Interviewer: Which surface of the target does this binder cover?

Designer: A patch of beta strands and an adjoining loop on a DUF2642 domain-containing protein from Lentilactobacillus, where valines and a phenylalanine lie among polar residues. Every structure and binding effect here comes from computation rather than measurement.

Interviewer: The target sequence is: MTMLTIATKEISNELMNAYKNKKLVRIQTGDGTLTGSVAAVNDDQAFIERPAKGVTVVKLGSIDHVQVLN

The starting binder, a nanobody numbered sequentially along its chain, is: DVQLVESGGGLVQPGGSLRLSCAASGFTLSSNLMGWFRQAPGKEREFIGAITPYGGYTYYADSEQGRFTISRDNSKNTLYLQMNSLRPEDTAVYYCAKFSSSSGELSDVGLYDYWGQGTLVTVSS

The predicted pose of the binder on its target:
């Protein structure tokens, strides 16, 4: 619980930084990976705009890894 | 009981404006992701846009070209769709819906579990 909360906070910070710096991200979850730009992040969710696919909501707690591209 | 009731539809001339309302009951609208959809005769339901919880980010389908705005009034537990520069192609039944999933594409009709009855908008000269 505590380690997941800490990891989620770190992931949220990475996504917020990518949002501010207009970087693409690759996000890995148990269901696979998705790549896009960060449109918004709140306490529980990230909103990822994907080329030609629109916006996907991702639960922060379900994210295993974020890779900032470029 | 969760209910959504759309209103404000009607006949409007091309180039006109119309504001639709979606009154929510049985849940707090501002703590839920909400979407607007429309269905023209003989067509599938089409995603218009969504608003995230807590005053949040708004996202619109590319086809809207900035003509529509989603907002809400938390004191009235009501969602709005402001439509400007209306065209005959906008003729459809308009629906509000409550997103039920914790993740997924905002445009995916299957991820919304509660729907209003719809309100008809007719754009005709």
């Amino acid at each position: 619980m505590t380690m997941l909360t800490i990891a989620t906070k770190e992931i949220s910070n990475e996504l917020m930084n990518a949002y501010k710096n207009k970087k693409l991200v690759r996000i890995q979850t148990g269901d696979g990976t998705l790549t896009g730009s960060v449109a918004a992040v709140n306490d529980d969710q990230a909103f990822i705009e994907r080329p030609a696919k629109g916006v996907t909501v991702v639960k922060l707690g379900s994210i295993d890894h974020v890779q900032v591209l470029n | 009981d969760v209910q959504l009731v759309e209103s404000g539809g009607g006949l409007v001339q091309p180039g006109g404006s119309l504001r639709l309302s979606c009154a929510a009951s049985g849940f707090t609208l501002s703590s839920n992701l909400m979407g607007w959809f429309r269905q023209a005769p003989g067509k599938e339901r089409e995603f218009i846009g969504a608003i995230t919880p807590y005053g949040g980010y708004t996202y619109y389908a590319d086809s809207e070209q900035g003509r529509f705005t989603i907002s809400r009034d938390n004191s009235k537990n009501t969602l709005y769709l402001q439509m400007n520069s209306l065209r005959p192609e906008d003729t459809a039944v308009y629906y509000c819906a409550k997103f039920s999933s914790s993740s997924g594409e905002l445009s995916d009709v299957g991820l919304y579990d509660y729907w209003g009855q719809g309100t008809l908008v007719t754009v005709s000269s």

How do they meet?

Designer: Through the binder's three variable loops. CDR1 and CDR2 both reach target F47, with CDR2 also covering A39, A40, G54 and V55. CDR3 runs alongside the target strand that carries V55 and V57.

Interviewer: Is the L33I candidate predicted to bind worse than the starting design?

Designer: No, better, and it becomes the running best. In CDR1, leucine rests against target F47, while isoleucine reaches V57 too. Branching nearer the backbone may fit this hydrophobic patch more snugly. Binder S102 also gains a backbone hydrogen bond to target Q45, and binder E105 now lies against target T56 and hydrogen bonds to it.

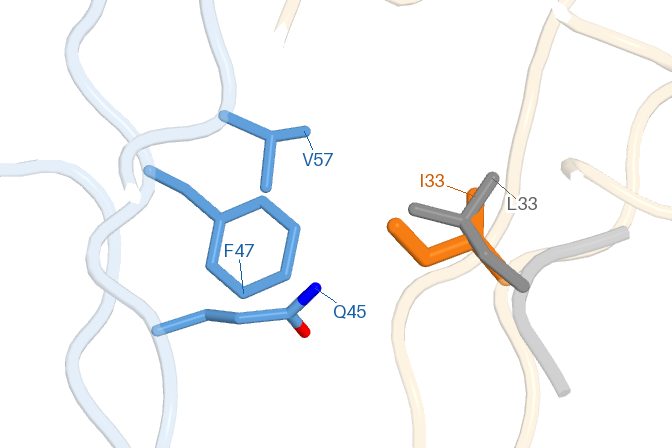
Binder L33I beside target Q45, F47 and V57, with the old side chain gray, the new one orange and target residues blue. In every panel, a dashed line is a polar contact in that particular model; the text follows the consensus of the predictions, so the two can differ.

Interviewer: What happens to binding when the binder carries L106D?

Designer: It probably deteriorates sharply. In CDR3, L106 makes a main-chain hydrogen bond with target V55 and nestles against V55 and V57. With aspartate, no reliable bound arrangement emerges. Burying a charge against valines is costly, which may be why.

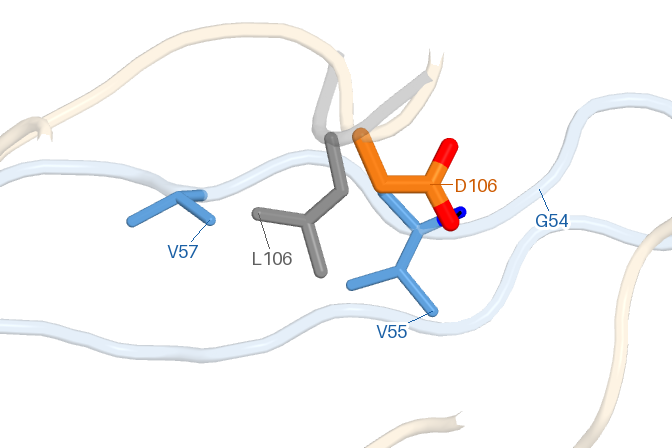
Binder L106D with target G54, V55 and V57.

Interviewer: How would binding shift with G104I?

Designer: It would likely weaken greatly. Binder G104, in CDR3, pairs its backbone with that of target V57, and the mutant cannot be placed with confidence. Glycine lets backbones approach closely, so there may be no room for a branched side chain.

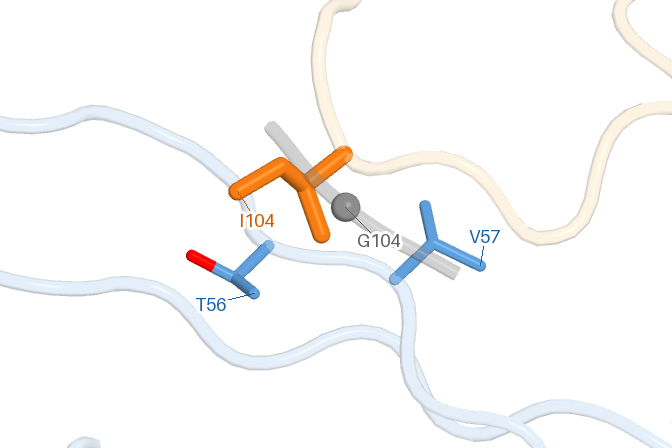
Binder G104I with target T56 and V57.

Interviewer: What is the expected outcome of I33T/S103G?

Designer: Probably diminished binding. Where isoleucine covers target F47 and V57, threonine only grazes Q45 and F47. Position 103, in CDR3, makes little contact either way. Binder S102 loses its hold on target Q45 and K59, and binder E105 its packing against T56. Reduced hydrophobic coverage is a plausible cause, but a more flexible CDR3 could contribute.

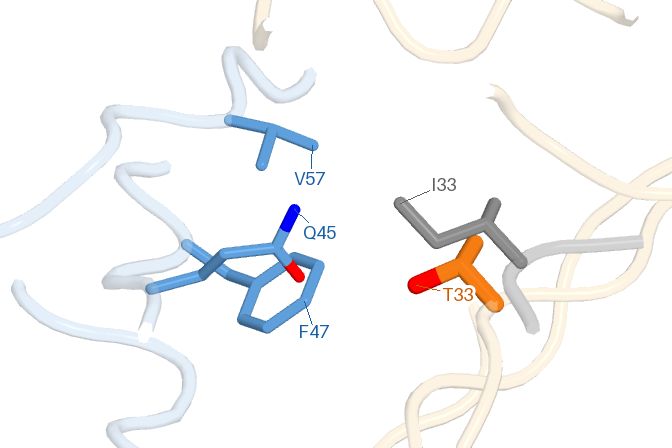
Binder I33T with target Q45, F47 and V57.

Interviewer: Where does E105I stand relative to the running best?

Designer: About level in predicted binding, so it isn't kept. The CDR3 glutamate has a salt bridge to target R50 and a hydrogen bond to T56, whereas isoleucine merely brushes K53, V55 and T56. The bond from binder S102 to target Q45 goes too. Those polar contacts may be worth little overall, perhaps because water competes for them.

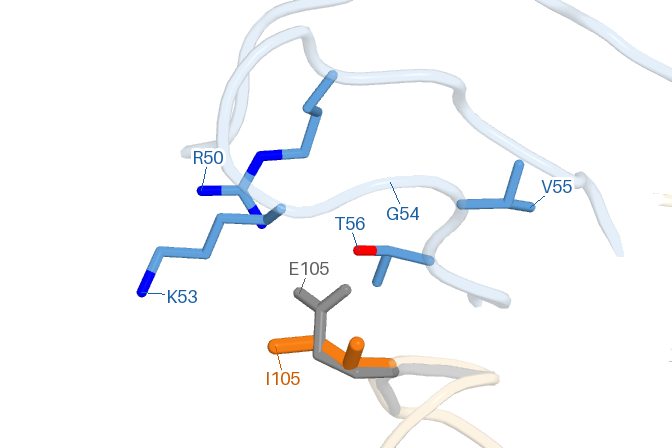
Binder E105I with target R50, K53, V55 and T56.

Interviewer: Up, down or flat: how does L106A affect predicted binding?

Designer: Down, by a lot. Alanine keeps the backbone bond and packing with target V55 but falls short of V57. Binder I33 also loses target V57 and binder T52 loses F47, and new CDR2 contacts with target N42, E49 and V55 don't compensate. Alongside L106D, this suggests the position needs hydrophobic bulk as well as backbone pairing.

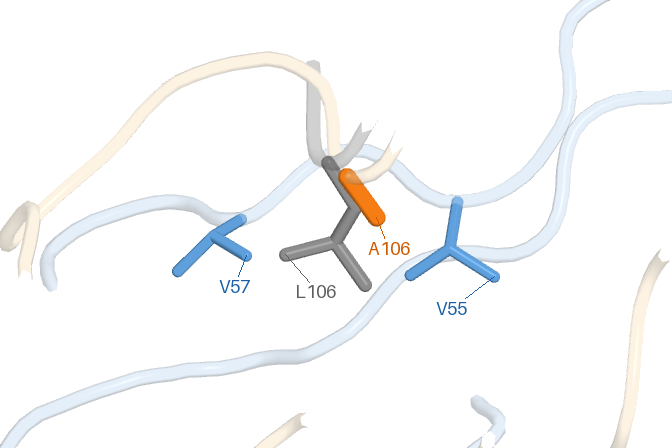
Binder L106A with target V55 and V57.

Interviewer: Is S102N/G104D expected to bind worse than the running best?

Designer: Yes, far worse. Before the mutations, CDR3's S102 engages target Q45 and K59, and G104 bonds to target V57. Afterwards there is no dependable complex to inspect. Crowding at 104 would fit the G104I result, although the asparagine's share is unknown.

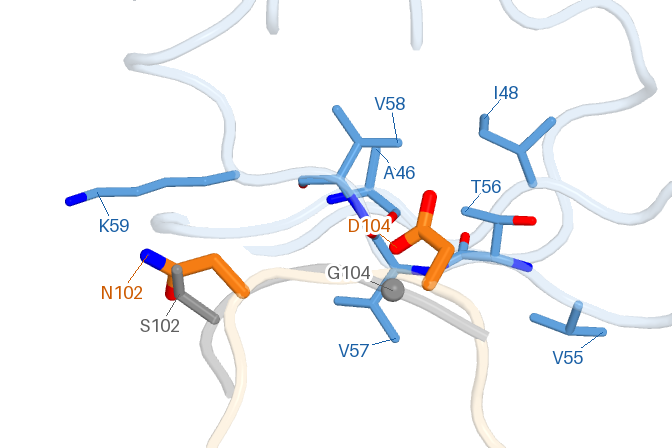
Binder S102N/G104D, laid onto the earlier design's pose, with target V55, T56, V57, V58 and K59.

Interviewer: What happens to binding with G104Y/E105I?

Designer: It probably deteriorates severely. The running best has glycine's backbone bond to target V57 and glutamate's links to R50 and T56, but this candidate finds no convincing position. Since E105I alone is about neutral, the tyrosine is the likely cause, perhaps by holding the backbones apart.

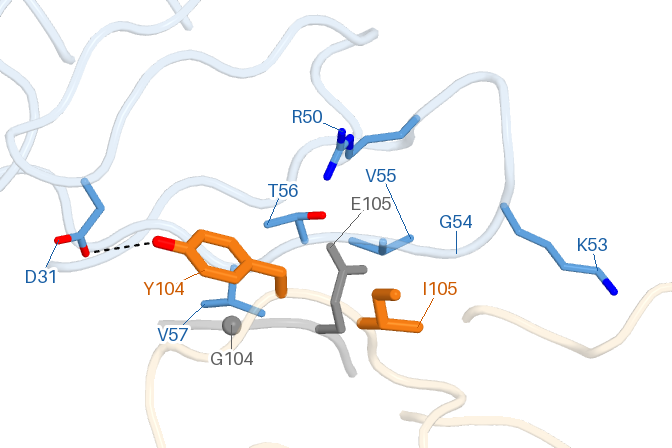
Binder G104Y/E105I with target R50, V55, T56 and V57.

Interviewer: How would binding shift if the binder took on G104M?

Designer: It would likely weaken drastically. The binder's placement is again uncertain, so the bond to target V57 can't be traced. Methionine is flexible and unbranched, which suggests the difficulty goes beyond side-chain shape. The site may need glycine's tiny size or its unusual backbone angles.

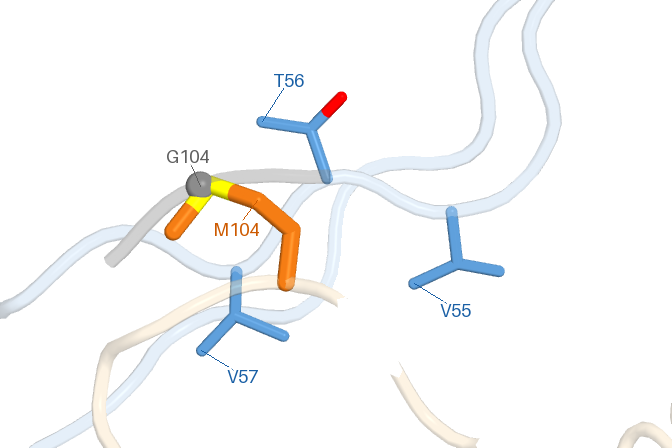
Binder G104M with target V55, T56 and V57.

Interviewer: What outcome is expected for S103W/E105H?

Designer: Probably much diminished binding. Serine only skims target V57, V58 and K59, while glutamate pairs with R50. The mutant gives no trustworthy structure, so contacts can't explain the loss. Two rings flanking binder G104 might disturb the loop, but neither mutation is isolated.

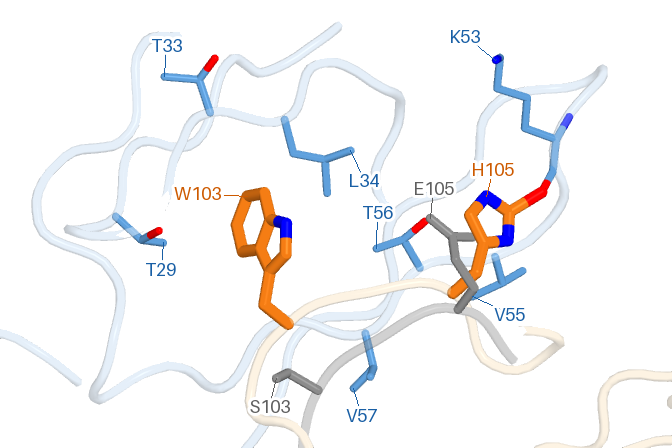
Binder S103W/E105H with target L34, K53, V55, T56 and V57.

Interviewer: Where does Y57N/S103L stand against the running best?

Designer: Behind it, by prediction. The CDR2 tyrosine spreads over target A39, A40 and V55, whereas asparagine hardly reaches A40. Leucine adds packing against target D31 and V58, and binder S102 trades its bond to Q45 for one with K59's backbone. Binder Y59, meanwhile, loses target G54. Losing the aromatic ring may outweigh any gain in CDR3, though the effects can't be separated.

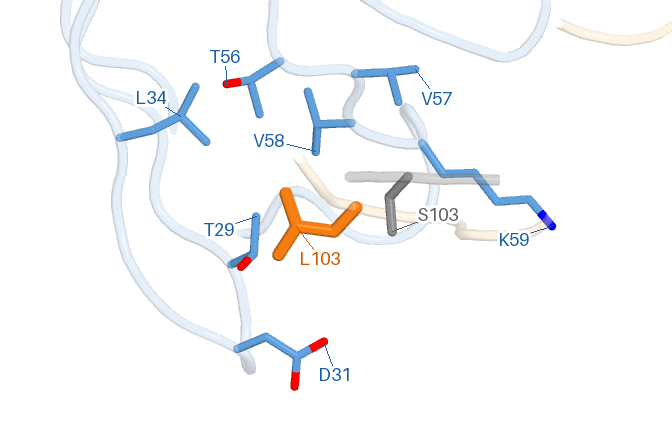
Binder S103L with target D31, T56, V58 and K59.

Interviewer: Is predicted binding up, down or flat for F99V/E105F?

Designer: Steeply down. In CDR3, F99 leans on target V57 and E105 reaches target R50 and T56. With both replaced, no credible binding mode appears. Valine might leave a gap over V57, or the new phenylalanine might fit poorly.

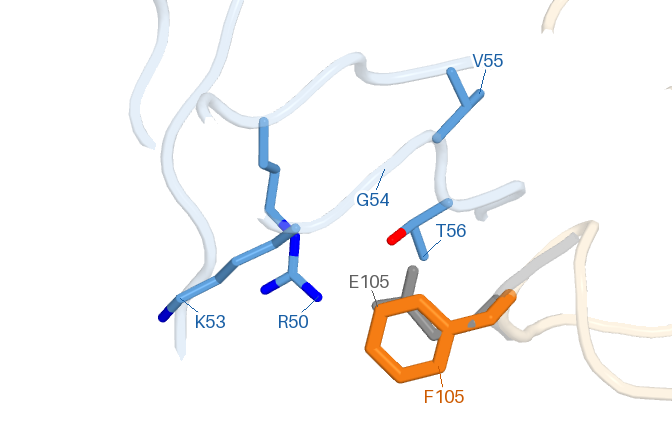
Binder E105F with target R50, K53, V55 and T56.

Interviewer: Is E105P predicted to bind worse than the running best?

Designer: No, better, and it is carried forward with L33I. Proline gives up the salt bridge to target R50 and only lightly meets V55 and T56. Binder S102 loses target Q45 and K59, while binder L106 gains F47. Proline may settle the loop in a useful shape, but the contacts alone don't explain the improvement.

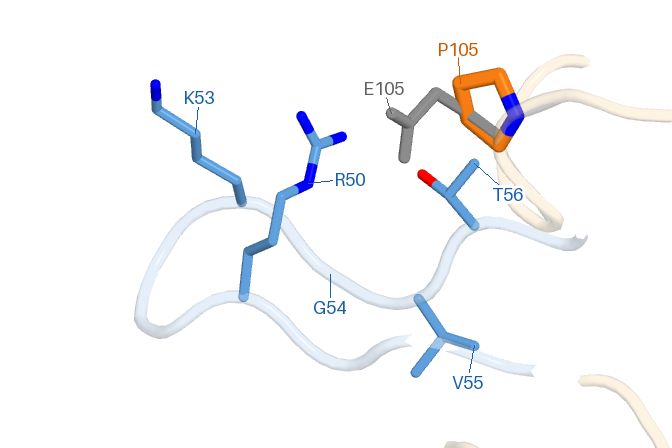
Binder E105P with target R50, K53, V55 and T56.

Interviewer: What happens when the binder carries T52A/S103Y?

Designer: Binding probably improves, and both mutations join the running best. In CDR2, alanine sits against target F47 just as threonine does. Tyrosine replaces serine's glancing contact by lying across target T56 and V58. Binder S102 now rests on target K59 and bonds to its backbone, and binder Y57 moves from target V55 to F47. The new ring may extend coverage of the strand while alanine makes room near F47, but credit belongs to the pair.

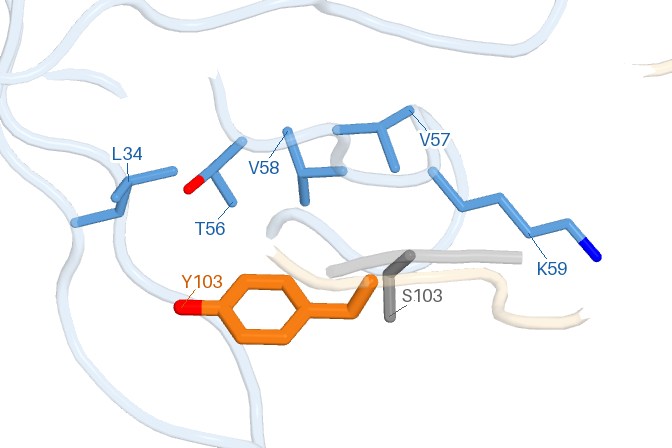
Binder S103Y with target T56, V57, V58 and K59.

Interviewer: How would binding shift with Y59H/S102F?

Designer: It would likely weaken. In CDR2, histidine keeps tyrosine's contact with target V55 but loses G54. Phenylalanine at 102 finds no lasting partner, giving up serine's packing and backbone bond with target K59. Either loss could matter, and a larger side chain evidently doesn't guarantee more contact.

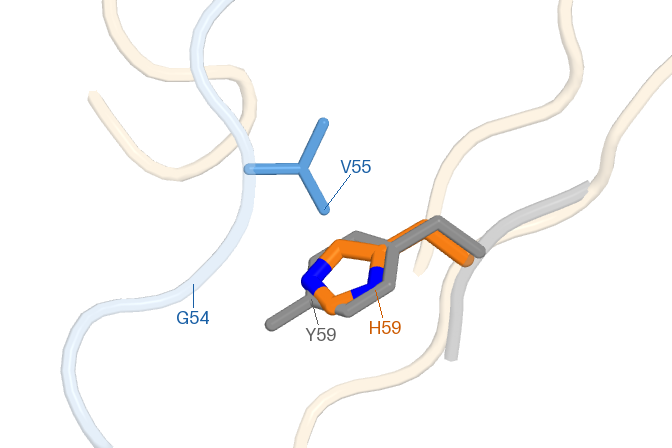
Binder Y59H with target G54 and V55.

Interviewer: What is the expected outcome of L29I/P105S?

Designer: Probably unchanged binding, so the running best stays. Position 29, in CDR1, has no persistent target contact with either residue. Serine at 105, like proline, just skirts target V55 and T56, and it brushes K53 as well. Unless L29I masks a loss, proline's rigidity seems dispensable in this design.

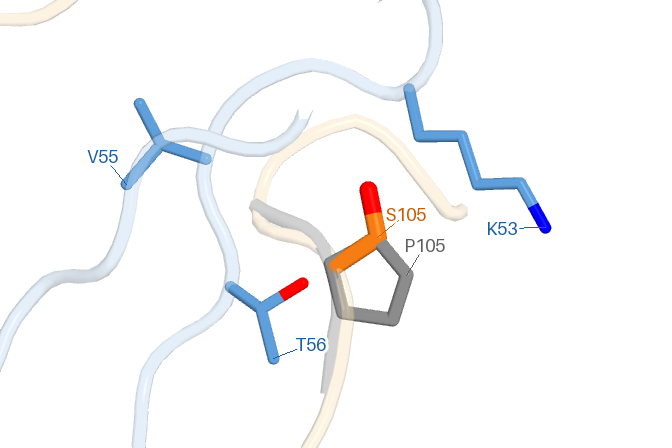
Binder P105S with target K53, V55 and T56.

Interviewer: Where does Y54H/Y57R stand relative to the running best?

Designer: Far behind in modelled binding. In CDR2, Y54 rests against target N42, a contact histidine doesn't maintain. Arginine at 57 keeps target A40 and hydrogen bonds to A39's backbone, but loses tyrosine's packing with A39 and F47. Binder Y59 shifts from target G54 to F47, and binder Y103 loses T56. As with Y57N, this largely nonpolar patch seems to prefer tyrosine, though neither replacement is seen alone.

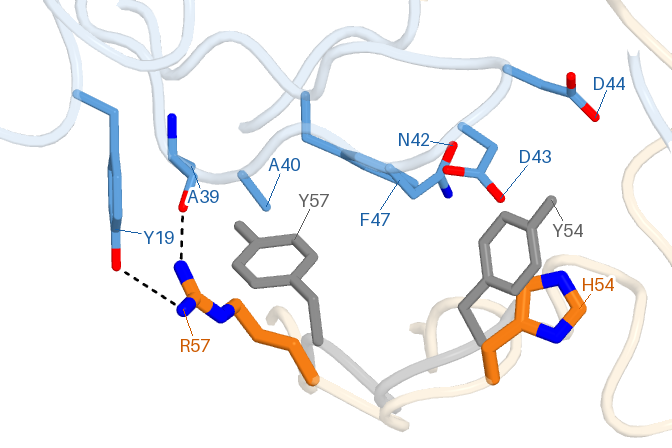
Binder Y54H/Y57R with target A39, A40, N42 and F47.

Interviewer: Which design is best overall?

Designer: The one carrying L33I/T52A/S103Y/E105P. It is predicted to bind far better than the start, with a confidently modelled interface.

Its sequence is: DVQLVESGGGLVQPGGSLRLSCAASGFTLSSNIMGWFRQAPGKEREFIGAIAPYGGYTYYADSEQGRFTISRDNSKNTLYLQMNSLRPEDTAVYYCAKFSSSYGPLSDVGLYDYWGQGTLVTVSS

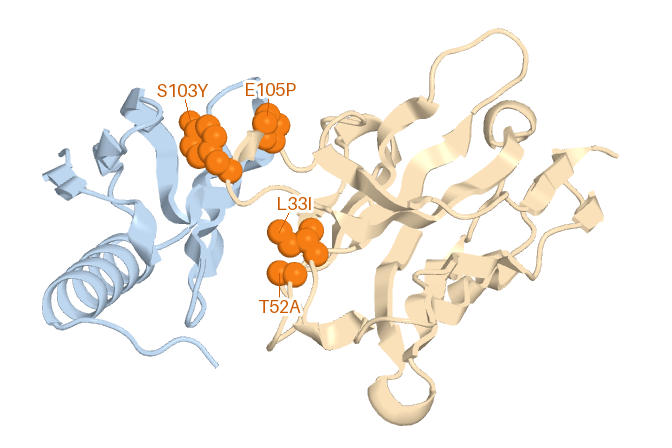
The whole final complex, with the target pale blue, the binder pale orange and side chains that differ from the start as orange spheres.

Interviewer: What does this target want from a binder?

Designer: The predictions favor a CDR3 that pairs its backbone with target V55, V57 and K59, through binder L106, G104 and S102 respectively. That calls for glycine at 104 and a sizeable hydrophobic side chain at 106. Between them, position 105 needs no salt bridge: proline improves on glutamate, and serine appears comparable to proline.

They also favor nonpolar cover over target F47 and V57, supplied by binder I33, A52, F99 and L106. Binder tyrosines at 54, 57, 59 and 103 spread over the surrounding surface. Support for isoleucine at 33 is direct, whereas that for A52, F99, S102 and the tyrosines comes from paired mutations.

The clearest changes to avoid in the binder are adding a side chain at 104 and making 106 small or negatively charged. More tentatively, the predictions discourage a small polar residue at 33 and replacing the aromatic rings that already lie against the target.